Student: The target is succinate dehydrogenase assembly factor 2 from Teredinibacter turnerae: MDINRLRWASRRGMLELDLVLLPFLENHFHSLNAEDQRFFETLLECEDQDLFNWFLRKNLPDDENLRRIVTIILSHTGLQDGR

The starting antibody Fv, with heavy (HC) and light (LC) chains each numbered sequentially, is: VH: EVQLQQSGPELVKPGASVKMSCKASGYTLTLNVIHWVKQKPGQGLEWIGYIILYNGDAKYNEKFKGKATLTSDKSSSTAYMELSSLTSEDSAVYYCARLSFDYYWGQGTLVTVSA VL: DIVMTQSPATLSVTPGDRVSLSCRASQSIRDYVHWYRQKSHESPRLLIKYASTLESGIPSRFSGSGSGSDFTLSINSVEPEDVGVYYCQNSGGSPITFGSGTKLEIK

The two are predicted to dock like this:
Amino acid sequence: MDINRLRWASRRGMLELDLVLLPFLENHFHSLNAEDQRFFETLLECEDQDLFNWFLRKNLPDDENLRRIVTIILSHTGLQDGR
Amino acid sequence: EVQLQQSGPELVKPGASVKMSCKASGYTLTLNVIHWVKQKPGQGLEWIGYIILYNGDAKYNEKFKGKATLTSDKSSSTAYMELSSLTSEDSAVYYCARLSFDYYWGQGTLVTVSA
Amino acid sequence: DIVMTQSPATLSVTPGDRVSLSCRASQSIRDYVHWYRQKSHESPRLLIKYASTLESGIPSRFSGSGSGSDFTLSINSVEPEDVGVYYCQNSGGSPITFGSGTKLEIK
């Protein structure tokens, strides 16, 4: 998937999510292996309610692949545990 | 119960500064983005900017750079806005608000600039 | 800046009327539009998010439609408590901008 389509999909129109997803895309997506890049693309298909709960409430997803990419994103965004 | 509780009305002189507060309570998350919105009497809504409570990062509408300063106190979950060099054009109700997810608005702080 | 143009500026109606309020963005913002009602002496209250999603607790007589740059808020049977000013909000671009409002009043 090209970077412009990724930007389009990463921009959610919810500021909190845009502050998490867009910086990660710009700064870290290209350092992911191909499998994790595919997990990121899959994550962008999820609803904003789920993304908000996973990133902003740290209620991690049940799905193993989504949990992996969510955890990677959280480790890069400065949204630390309990902080 | 989610609340954004704003400080009380302010009557201030031209040229002075005023600082108002917005306490966020009932939220269960550390990332909380608080927006500020101006409404002059009988007029529409004008976005001033936002602040991220947990780290104090702020973004401003260009129109309000130099006029408004946004700060936060993470430990009290309180956002602050200071308006400087007040003129009659700054007389308005100022809201703090969430403009995503739960969309809650504070009750507003009336600022009246009068000689 | 994305300009949000609302029309009409004022709408005078009779209870039971079906009404439509228009909001047009100066460029495409997908469905990243929210609608608020502000009653006299109150803070704005969200009615519709993302162009068409009804907020919890809002009566089903309210609905929203549109995408891209042309959006509509509809009230299928106006009630007296619907009096107020209705604002659309751009959430798809920076800075955040509001329309100038449509004042709904009862004849």

Tutor: All structures and binding effects here are computed, not measured.

Student: What does HC L29H + LC S91T do? HC Leu29 rests against target Phe52 and Leu56, and LC Ser91 hydrogen-bonds to the target's Gly13 backbone.

Tutor: Predicted affinity falls, and no reliable pose emerges. Histidine may be too polar for that hydrophobic patch, or threonine too bulky.

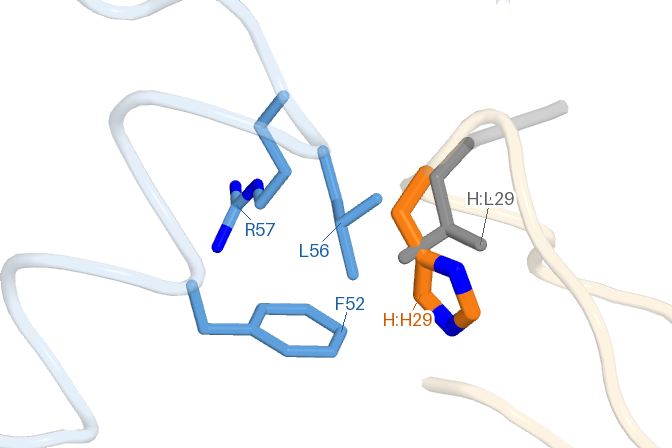
HC L29H near target Phe52, Leu56 and Arg57, with the old side chain gray, the new orange and the target blue. The close-ups each come from a single predicted structure, whose polar contacts are dashed; the text follows the consensus of the predictions, so the two can differ.

Student: And LC Y32N? This CDR-L1 tyrosine lies against target Arg12 and Gly13 and hydrogen-bonds to the Arg11 and Arg12 backbone.

Tutor: It is expected to hurt. The pose is uncertain, but asparagine is probably too short to cover that target loop.

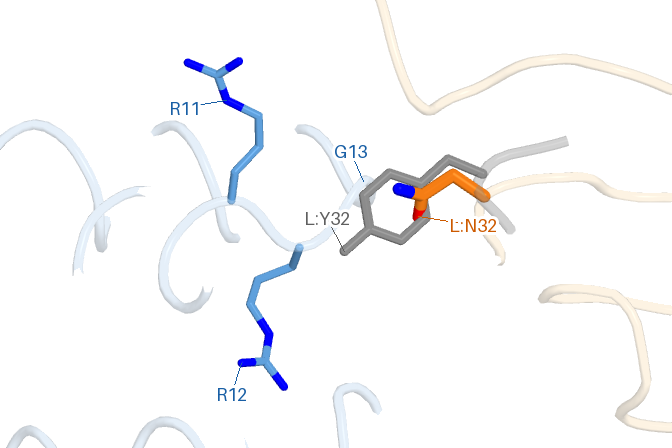
LC Y32N beside target Arg11, Arg12 and Gly13.

Student: What about LC R30Y + S91P? Arg30 touches target Trp8 and bonds to its backbone, while Ser91 bonds to target Gly13.

Tutor: Predicted affinity falls sharply, with no dependable pose. Proline has no hydrogen-bond donor and tyrosine lacks arginine's flexibility; either could matter.

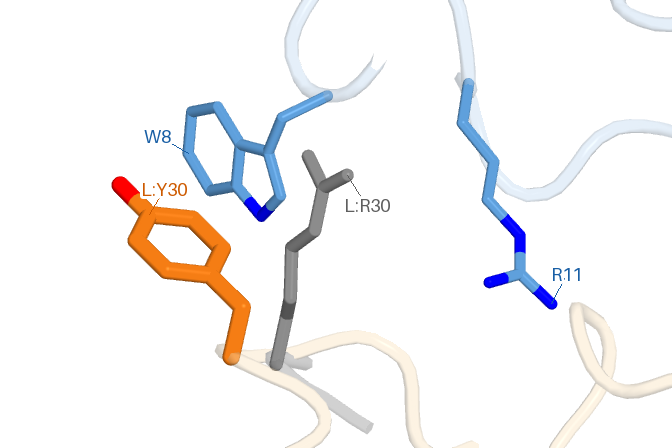
LC R30Y beside target Trp8 and Arg11.

Student: HC Val33, in CDR-H1, contacts target Leu15 and Glu16. How does V33I fare?

Tutor: Predicted affinity rises, making this the parent sequence. Isoleucine keeps both contacts, and its extra carbon probably fills the space better. That is despite HC Ile52 loosening from target Leu19 and LC Tyr32 losing its bond to target Arg12.

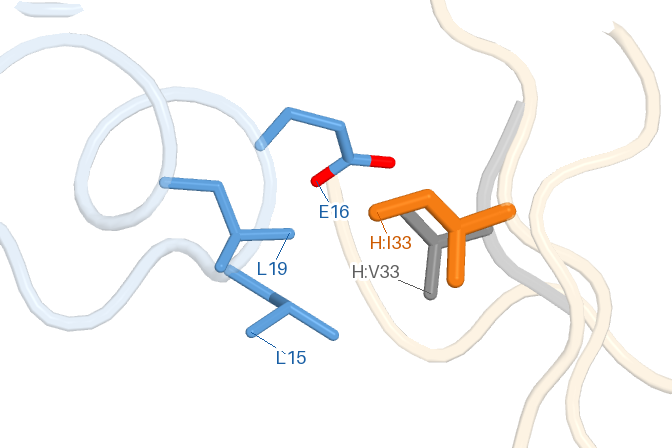
HC V33I with target Leu15, Glu16 and Leu19.

Student: What of HC T30P + LC G92F? HC Thr30 bonds to the backbone of target Phe55 and Leu56 and touches Leu56 and Lys58. LC Gly92 bonds through its backbone to target Arg11.

Tutor: The pair is expected to hurt. LC Phe92 keeps its bond and adds packing against Arg11, but HC Pro30 finds no stable contact. Losing threonine's bonds may outweigh the gain.

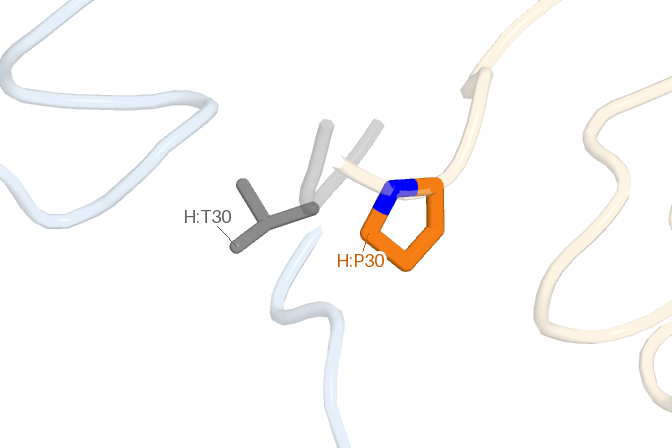
HC T30P, with the old binder superposed on the new pose and no target residue close enough to draw.

Student: And HC I52P + LC R30Y? HC Ile52 only grazes target Leu19, and LC Arg30 engages target Trp8.

Tutor: Predicted affinity falls steeply, and the pose is unresolved. Proline could distort CDR-H2, though both variants with LC Tyr30 fare badly, so it is also suspect.

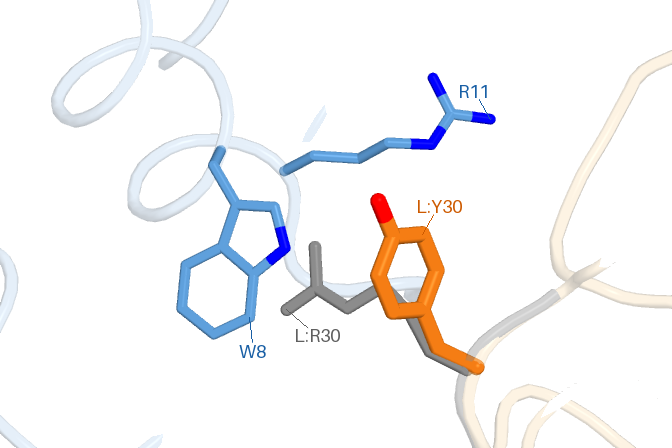
LC R30Y, superposed on the parent's pose, near target Trp8 and Arg11.

Student: HC Phe101, in CDR-H3, sits against target Phe52 and Arg57. What does F101Y do?

Tutor: Predicted affinity is essentially unchanged, so the parent stays. Tyrosine keeps only Phe52, while LC Tyr32 regains its bond to target Arg12. The hydroxyl seems to offer no net benefit.

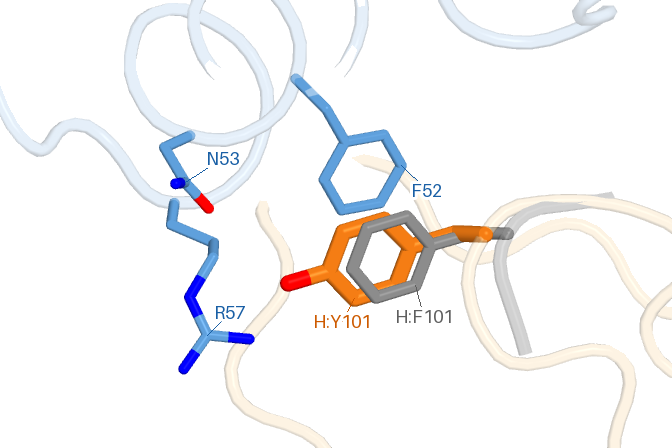
HC F101Y near target Phe52, Asn53 and Arg57.

Student: How about LC Y32N on this parent, where tyrosine bonds to target Arg11 and covers Arg12 and Gly13?

Tutor: Again, predicted affinity falls. Asparagine loses the bond and just brushes Arg12 and Gly13, suggesting that reach matters. HC Leu29 also slips off target Arg57.

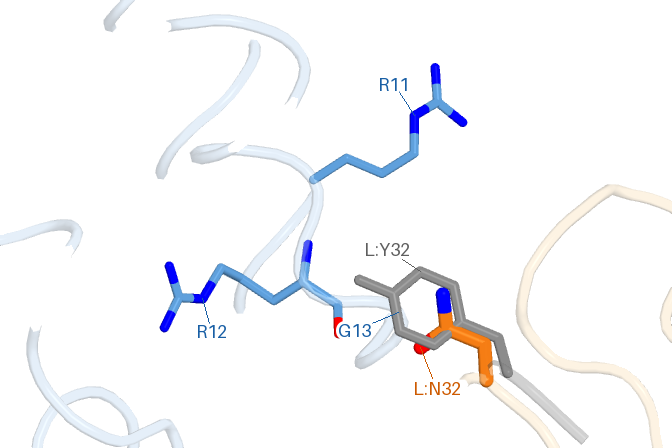
LC Y32N against target Arg11, Arg12 and Gly13.

Student: What about HC L29I + F101M? Both old residues contact target Phe52 and Arg57.

Tutor: Together they are expected to help, and both enter the parent sequence. Ile29 keeps the same partners, while Met101 touches target Met14, Gln49 and Phe52. Flexible methionine may fit better than a ring, though neither substitution is isolated.

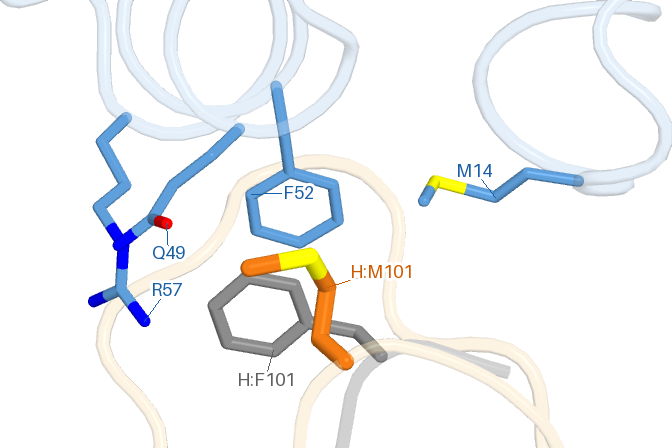
HC F101M among target Met14, Gln49, Phe52 and Arg57.

Student: And HC I33T + Y50D? Both old residues lie against target Leu15, and Ile33 also meets target Glu16.

Tutor: A large fall in affinity is predicted, without a trustworthy pose. Smaller, polar residues probably leave Leu15 uncovered, and aspartate may repel Glu16.

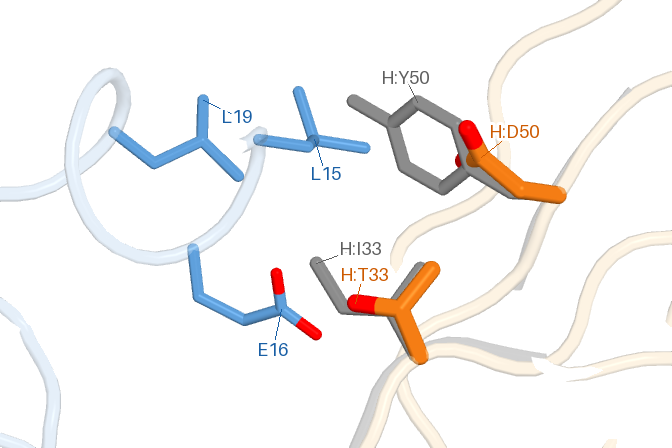
HC I33T + Y50D, superposed on the parent's pose, near target Leu15, Glu16 and Leu19.

Student: What does HC I29L + HC Y54H + LC G92F do? HC Ile29 contacts target Phe52 and Arg57, HC Tyr54 touches and bonds to target Gln80, and LC Gly92 now only skims target Arg11.

Tutor: Predicted affinity rises, and all three carry forward. HC Leu29 meets Phe52 and Leu56, HC His54 merely grazes target Arg83, and LC Phe92 lies against Arg11 with a backbone bond. HC Thr30 also gains a bond to target Phe55. The added packing plausibly contributes, but no substitution can be credited alone.

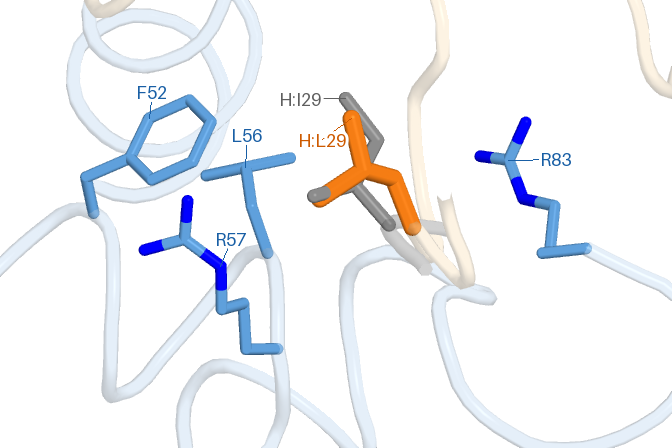
HC I29L with target Phe52, Leu56, Arg57 and Arg83.

Student: What of LC Y32W + G93T? Tyr32 bonds to target Arg11 and covers Arg12 and Gly13; Gly93 hardly reaches Arg11.

Tutor: This is expected to hurt badly. Tryptophan touches all three but loses the bond, and Thr93 adds no contact. LC Arg30 loses its bond to target Trp8, and LC Phe92 its packing on Arg11, so the extra bulk may displace neighbors.

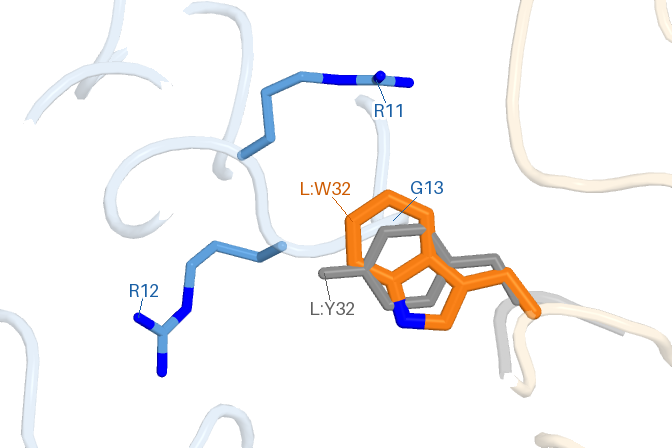
LC Y32W beside target Arg11, Arg12 and Gly13.

Student: And LC Y32N in this background, with tyrosine making those same contacts?

Tutor: Here predicted affinity falls a long way. Asparagine again scarcely reaches target Arg12 and Gly13, and the other substitutions apparently cannot compensate.

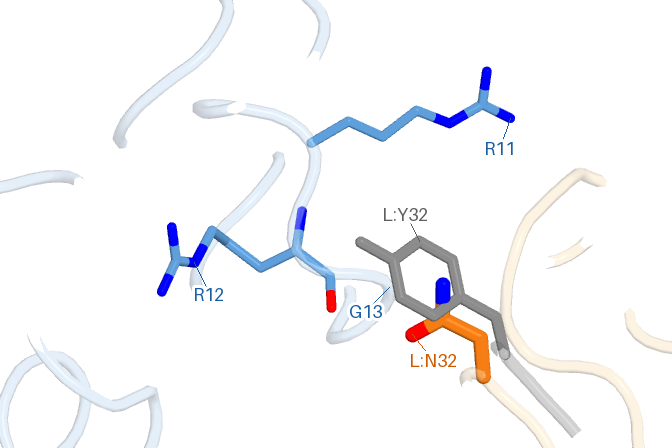
LC Y32N near target Arg11, Arg12 and Gly13.

Student: How does HC L29W + LC Y50I + LC S91P fare? HC Leu29 contacts target Phe52 and Leu56, LC Tyr50 skirts target Arg12 to Met14 and Asp48, and LC Ser91 bonds to target Gly13.

Tutor: The predicted fall in affinity is large. HC Trp29, perhaps too big, only brushes target Leu56 and Arg57; LC Ile50 makes no lasting contact; and LC Pro91 loses the bond. HC Arg98's salt bridge to target Glu16 also goes, as does HC Thr30's bond to target Phe55.

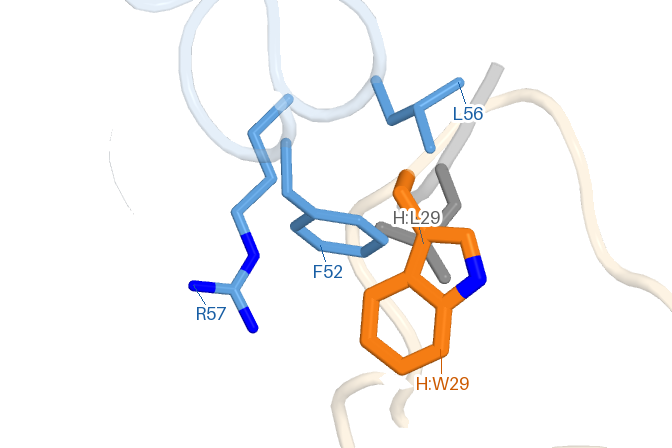
HC L29W near target Phe52, Leu56 and Arg57.

Student: What about HC T30P + LC R30K? HC Thr30 bonds to target Phe55 and Leu56 and touches Leu56, Lys58 and Leu79. LC Arg30 touches and bonds to target Trp8.

Tutor: Predicted affinity rises, and both are kept. HC Pro30 gives up the bonds but now rests on Leu56 and Leu79, while LC Lys30 adds a bond to the target's Arg11 backbone. LC Tyr50 gains a bond to target Asp48 and LC Phe92 reaches Trp8, though HC Leu29 leaves Leu56 and LC Tyr32 loses its Arg11 bond. Given T30P's earlier showing, its effect may depend on context, or lysine may offset it.

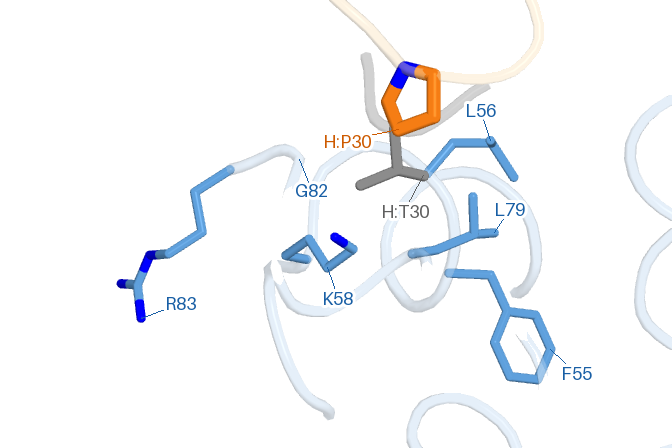
HC T30P with target Phe55, Leu56, Lys58, Leu79, Gly82 and Arg83.

Student: Which design is best overall?

Tutor: That variant, with a confidently modelled interface and far higher predicted affinity than the start. It carries HC T30P + V33I + Y54H + F101M and LC R30K + G92F: VH: EVQLQQSGPELVKPGASVKMSCKASGYTLPLNIIHWVKQKPGQGLEWIGYIILHNGDAKYNEKFKGKATLTSDKSSSTAYMELSSLTSEDSAVYYCARLSMDYYWGQGTLVTVSA VL: DIVMTQSPATLSVTPGDRVSLSCRASQSIKDYVHWYRQKSHESPRLLIKYASTLESGIPSRFSGSGSGSDFTLSINSVEPEDVGVYYCQNSFGSPITFGSGTKLEIK

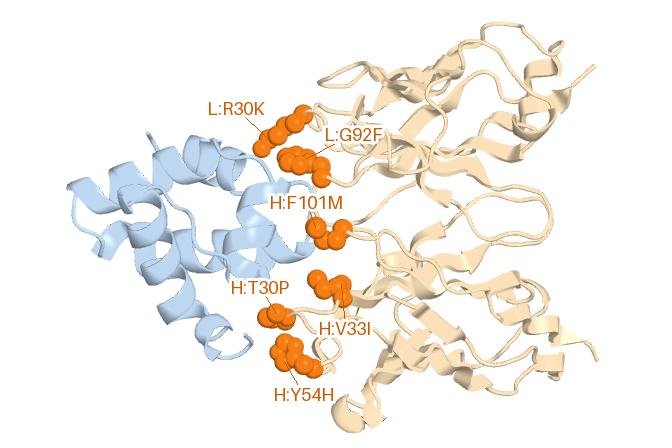
The final complex, target pale blue and binder pale orange, with changed side chains as orange spheres.

Student: So what does this target want from a binder?

Tutor: The predictions favor medium-sized hydrophobic residues at HC 29, 31, 33 and 101, covering the target's Met14, Leu15, Leu19, Phe52, Leu56 and Leu79. HC Tyr50 also covers Leu15, HC Ser100 bonds to target Glu16, and proline can fit at HC 30.

Along target Trp8 to Gly13, they favor packing combined with bonds to the target's backbone: lysine or arginine at LC 30, tyrosine at 32, serine at 91 and, in the later designs, phenylalanine at 92. LC Tyr50 suits target Asp48.

The clearest thing to avoid is asparagine at LC 32. On evidence from combined substitutions only, the predictions also disfavor small polar residues over target Leu15, histidine or tryptophan at HC 29, and tyrosine at LC 30, tryptophan at LC 32 or proline at LC 91.